A helical surface that mixes charged and hydrophobic side chains poses a chemical problem: a binder has to cover the nonpolar parts without leaving charges cut off from both water and a partner. Here that surface belonged to a DUF465 domain-containing protein from a Gammaproteobacteria bacterium, and the binder was a nanobody (VHH).

Target sequence: MFEKDQDTVDLLLSESDTFRRLYDKHIVLKSRVKDANGGVISMDPLALEKLKKEKLSLKDQMVVMIKNYHLSHA

Starting nanobody: QVQLVESGGGLVQPGGSLRLSCAASGFTISKAIMGWYRQAPGKQRELVARFFYPYYTYYADSVKGRFTISGDNAKNTVYLQMNSLKPEDTAVYYCNALVLDDDVTVVFEDYWGQGTQVTVSS

All structures and outcomes were computed predictions, not measurements. Each design was compared with the parent sequence, meaning the best one up to that point. Numbering runs sequentially along each chain, without an antibody scheme, and residues are the binder's unless assigned to the target.

## Design 1: V104P

With V104P in CDR3, the binder was predicted to hold the target far more loosely. V104 had only grazed target R32, yet the variant could not be placed reliably. Proline may have restricted the loop's backbone unfavorably.

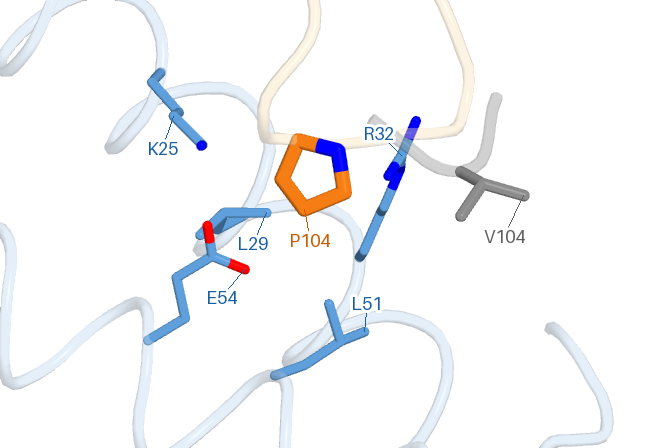
V104P near target K25, L29, R32, L51 and E54, with the old side chain gray, the new one orange and target residues blue. Dashes in these pictures mark polar contacts in a single prediction; the description keeps to bonds found in a majority of the models.

## Design 2: D101L

Carrying D101L in CDR3, the binder was predicted to bind better and became the parent sequence. Neither side chain made a lasting target contact, so the effect was presumably indirect. In a shifted pose, framework L47 and CDR2 R50 met target R20, I33 traded target I27 for V28, and Y55 left target S31 and K34.

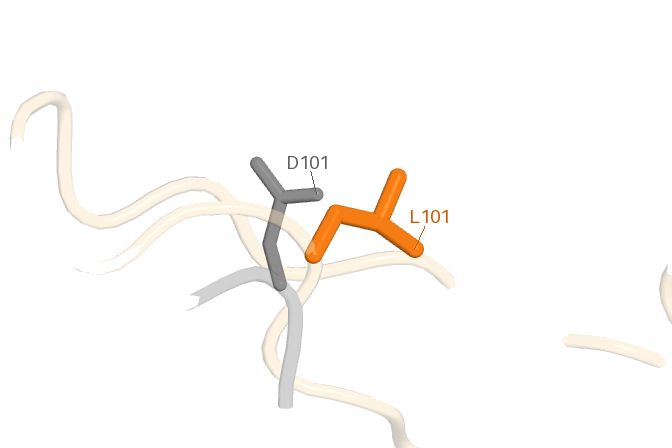
D101L, with no target residue near enough to draw.

## Design 3: I33M

The CDR1 variant I33M performed far worse than the parent sequence in the prediction. I33 had rested against target D24 and V28, whereas methionine gave no dependable binding arrangement. A longer, more flexible chain probably fitted this spot poorly.

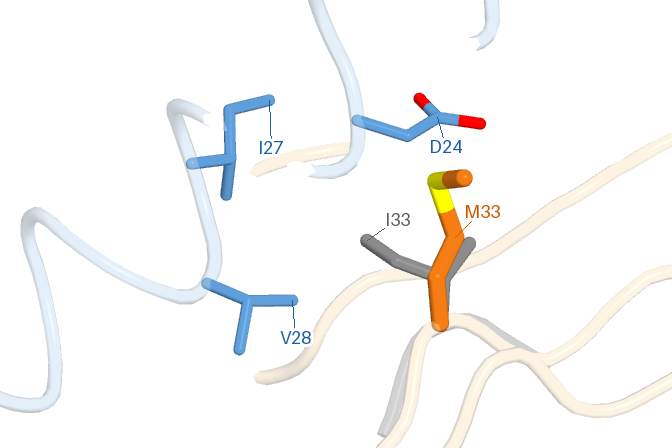
I33M beside target D24, I27 and V28.

## Design 4: L98R

For L98R in CDR3, predicted binding was greatly weakened. Leucine had brushed target R21, D24 and K25, while arginine formed salt bridges with target D17 and D24. The binder also moved, parting I33 from target V28 and L47 from target R20, and the new charge pairs apparently did not compensate.

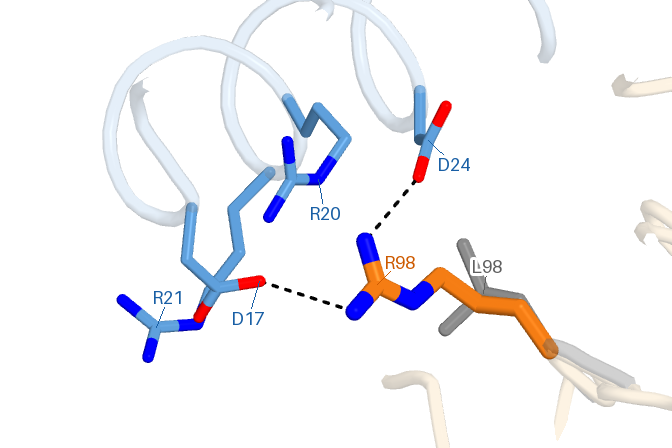
L98R among target D17, R20, R21 and D24.

## Design 5: F108H

Adding F108H to CDR3 was expected to make binding much weaker. F108 had covered target K25, V28 and L29, and with histidine the binder's placement became uncertain. The smaller, more polar ring was likely a poor match for this nonpolar patch.

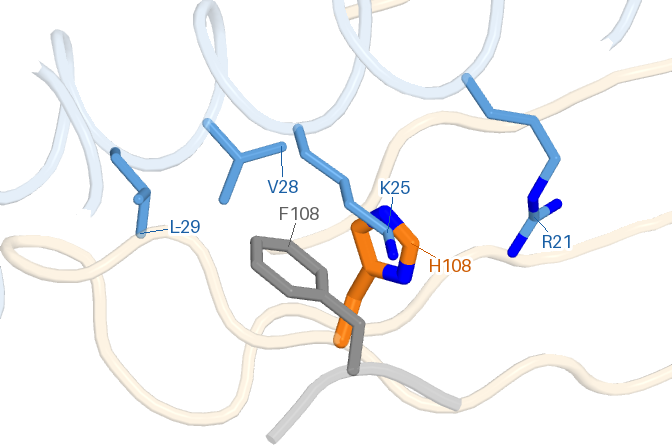
F108H with target R21, K25, V28 and L29.

## Design 6: K31T and Y58H

For K31T in CDR1 with Y58H in CDR2, the predicted outcome was a gain of affinity, and both were carried forward. K31 had sat near the like charge of target R32, whereas neutral T31 lightly touched target V28. Y58 had contacted target L13 and hydrogen-bonded to the backbone of target L13 and S14; H58 lay against both and bonded to that serine. Relief of repulsion may have helped, but neither edit was tested alone.

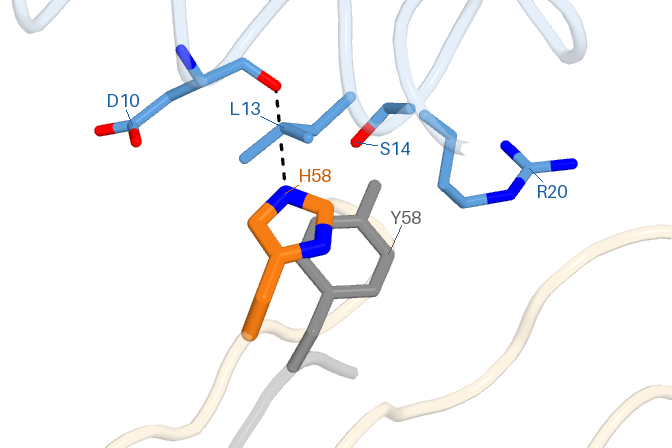
Y58H with target D10, L13, S14 and R20.

## Design 7: I33L

Once I33L was introduced, modelled binding became far looser. In the parent sequence, I33 contacted target D24, I27 and V28, but leucine yielded no reliable complex. Since the two residues are isomers, shape seemed to matter more than hydrophobicity alone.

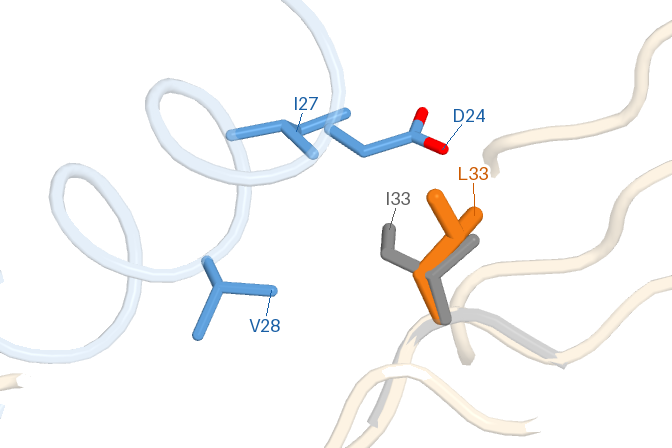
I33L beside target D24, I27 and V28.

## Design 8: L100F and F108T

Carrying L100F and F108T in CDR3, the binder was predicted to bind far worse. L100 and F108 had shared target V28 and L29, also reaching target R32 and K25 respectively. Enlarging one while shrinking the other left no trustworthy pose, and either edit could have been responsible.

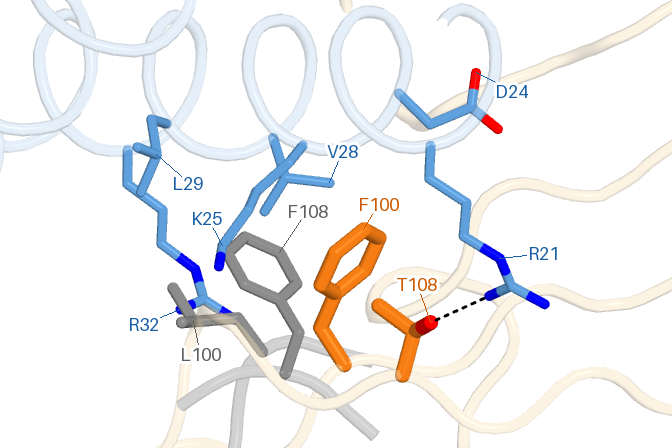
L100F and F108T with target K25, V28, L29 and R32.

## Design 9: D103Y and F108Y

The CDR3 variant with D103Y and F108Y performed far worse in the prediction. Y103 kept the contacts with target M43 and L51 but could not salt-bridge to target R32. Y108 hydrogen-bonded to the backbone of target K25, while both it and L100 lost target L29. Looser hydrophobic packing was a plausible cause, though the edits' effects could not be separated.

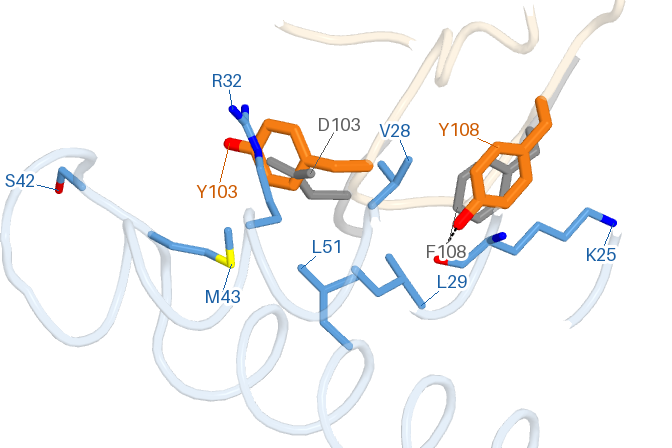
D103Y and F108Y with target K25, V28, L29, R32, M43 and L51.

## Design 10: I33T

For I33T, predicted binding was essentially unchanged, and I33 was retained. Threonine gave up target I27 and V28 but stayed against target D24, hydrogen-bonding to its backbone. Threonine and isoleucine both branch at the beta carbon, unlike methionine and leucine, which may explain the tolerance.

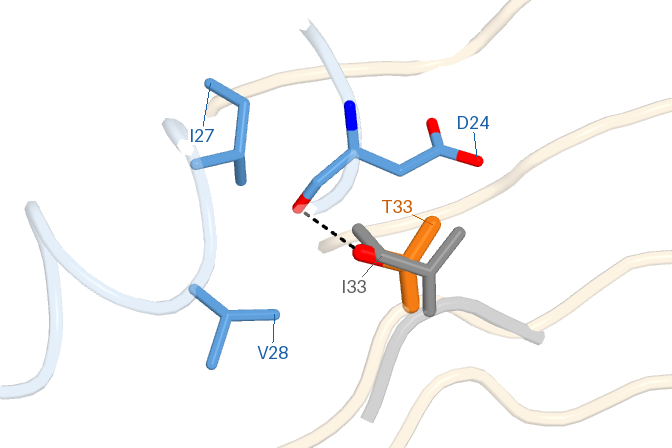
I33T beside target D24, I27 and V28.

## Design 11: V106Y

Adding V106Y to CDR3 was expected to weaken binding greatly. Valine had reached target L29, L51 and E54. Tyrosine instead lay along target K25, V28, L29 and R32, hydrogen-bonding to the last, and the binder shifted. The ring was probably too large for valine's niche.

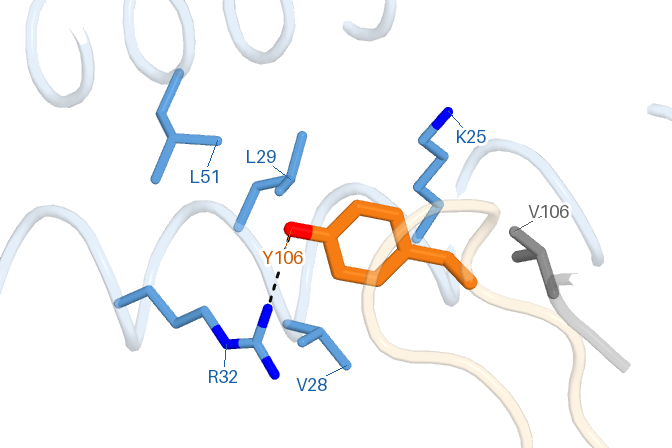
V106Y with target K25, V28, L29, R32 and L51.

## Design 12: D103E

For D103E, the prediction was about the same affinity, and the edit was not kept. Glutamate preserved the salt bridge with target R32 but dropped target M43 and L51, suggesting that those two contacts contributed little.

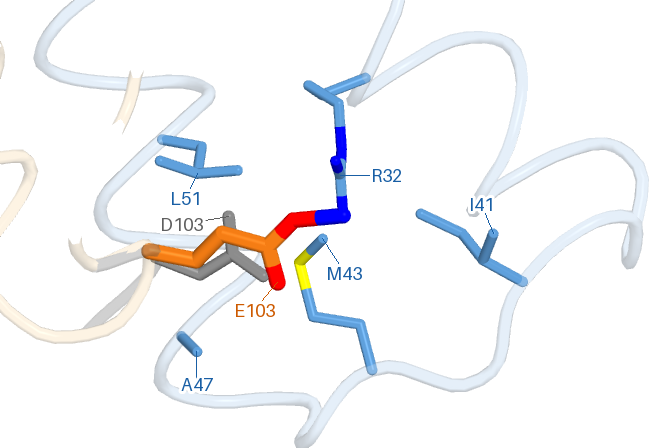
D103E with target R32, I41, M43, A47 and L51.

## Design 13: F52I

With F52I in CDR2, the binder was predicted to bind much more loosely. Phenylalanine had spanned target I27, V28 and S31, of which isoleucine reached only the first, and Y56 also lost target Y23. The ring's breadth appeared to be important.

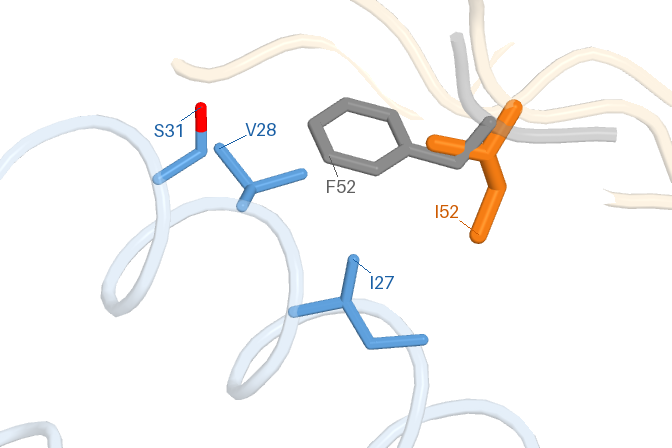
F52I beside target I27, V28 and S31.

## Design 14: F108E

Carrying F108E, the binder was computed to bind far worse. The ring's contacts with target K25, V28 and L29 gave way to an uncertain pose. Despite the nearby lysine, a carboxylate was presumably poor cover for valine and leucine.

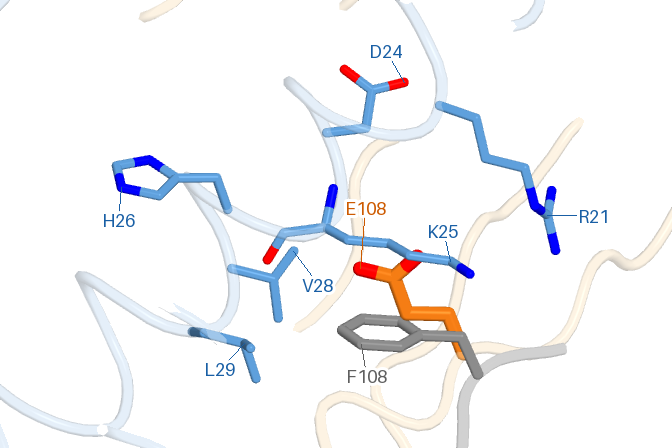
F108E with target R21, D24, K25, H26, V28 and L29.

## Design 15: L98F and D110N

The CDR3 variant with L98F and D110N performed worse than the parent sequence in the prediction. F98 kept target D24 and added target K25, while N110 lost the salt bridge to target R21. That loss could explain the decline, but so could the added bulk at position 98.

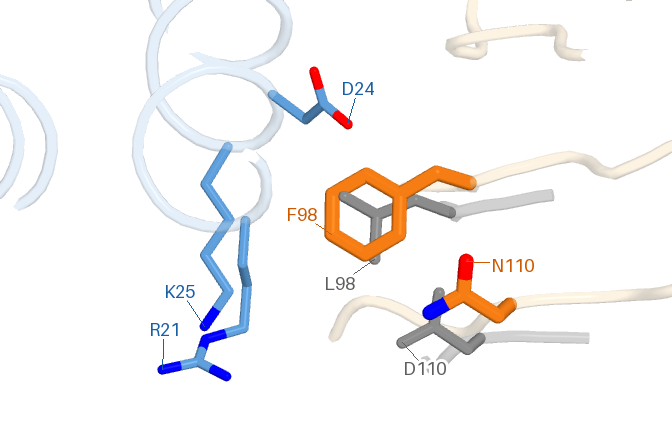
L98F and D110N with target R21, D24 and K25.

## Design 16: D110K

For D110K, predicted binding was weakened. A salt bridge with target R21 was replaced by a positive charge near target R20, and the pose changed. Y55 regained contacts with target S31, K34 and D35, which seemingly did not offset reversing a charge beside two arginines.

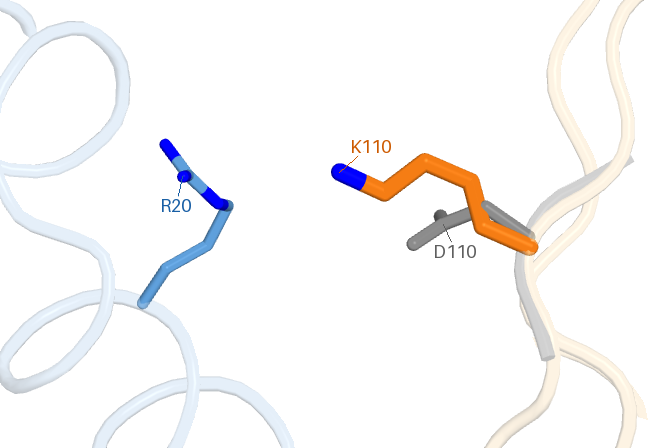
D110K near target R20.

## Design 17: D103G

Adding D103G was expected to make binding tighter, and this design became the parent sequence. Aspartate had paired with target R32 and touched target M43 and L51, whereas glycine made no persistent contact. The contacts did not explain the gain, although glycine may have eased strain in the loop.

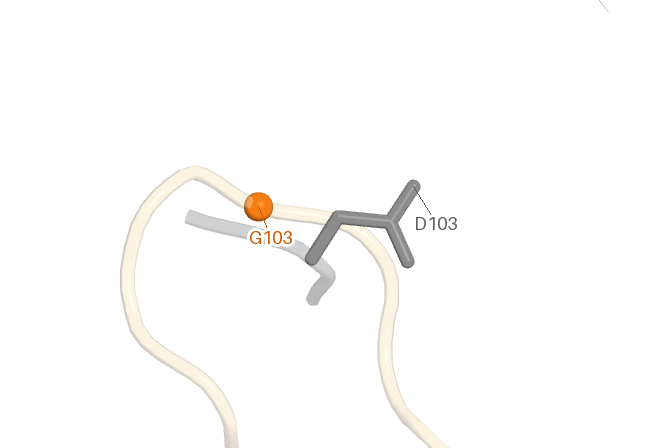
D103G, with no target residue near enough to draw.

## Design 18: L98G

For L98G, the predicted outcome was a large loss of affinity. The contact with target D24 vanished and the binder moved, bringing Y37 and R45 to target S14 while I33 left target V28. Together with L98R, this suggested that leucine helped to set the binder's orientation.

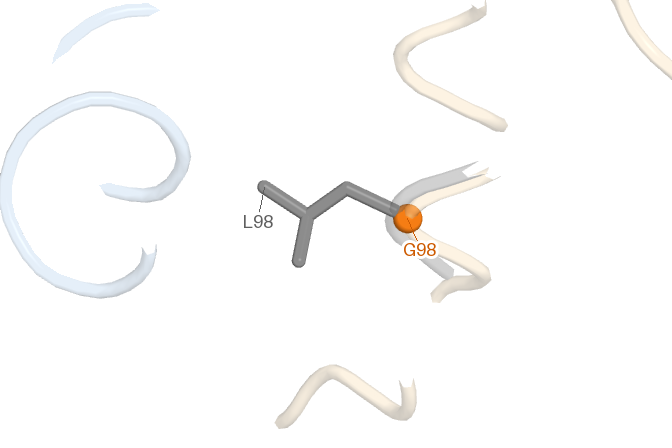
L98G, with no target residue near enough to draw.

## Design 19: I33L and Y56S

With I33L in CDR1 and Y56S in CDR2, modelled binding was far looser. I33 had contacted target D24, I27 and V28, and Y56 target Y23 and I27, but neither replacement held a contact in the shifted pose. I33L had been damaging alone, so the cost of Y56S remained unknown.

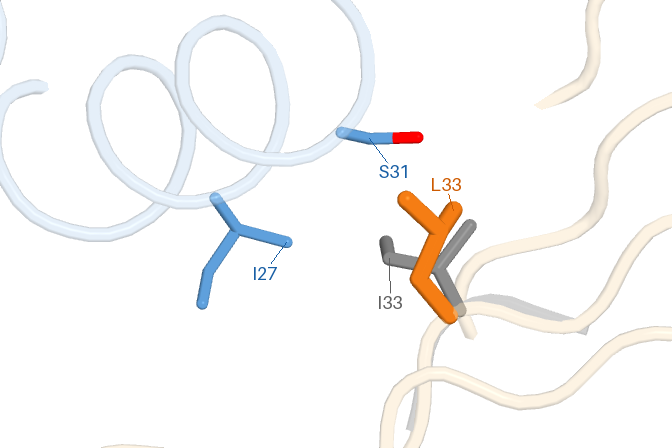
I33L with target I27 and S31.

## The resulting binder

Design 17 was the best overall. It carried K31T, Y58H, D101L and D103G, had a confidently modelled interface, and was predicted to bind far better than the starting nanobody.

Final sequence: QVQLVESGGGLVQPGGSLRLSCAASGFTISTAIMGWYRQAPGKQRELVARFFYPYYTHYADSVKGRFTISGDNAKNTVYLQMNSLKPEDTAVYYCNALVLLDGVTVVFEDYWGQGTQVTVSS

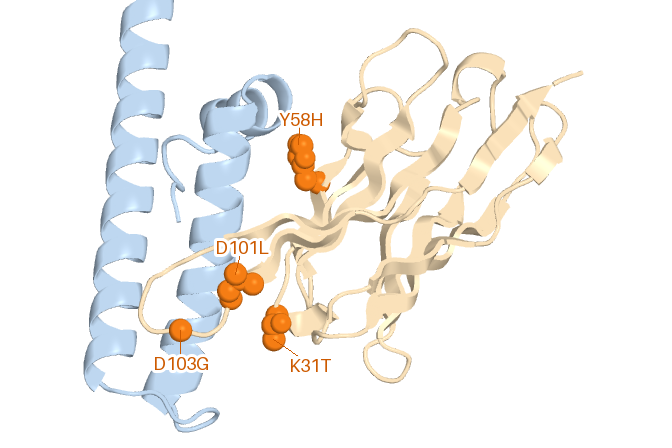
The final complex, with the target pale blue, the binder pale orange and side chains that differ from the start as orange spheres.

## What the target wants

The predictions favored close hydrophobic cover of target I27, V28 and L29. Phenylalanine suited positions 52 and 108, a beta-branched residue suited 33, and compact valine suited 106. L100 and Y56 added to this cover, though neither was edited alone. Around it, the predictions favored leucine at 98 and an acid at 110 facing target R21, while R50 paired with target D24.

Gains came from leucine at 101 and glycine at 103, neither in steady contact with the target, and from T31 combined with H58. The predictions argued against polar residues at 108, leucine or methionine at 33, a bulky ring at 106, arginine or glycine at 98, lysine at 110 and proline at 104. New salt bridges or hydrogen bonds did not, by themselves, signal better predicted binding.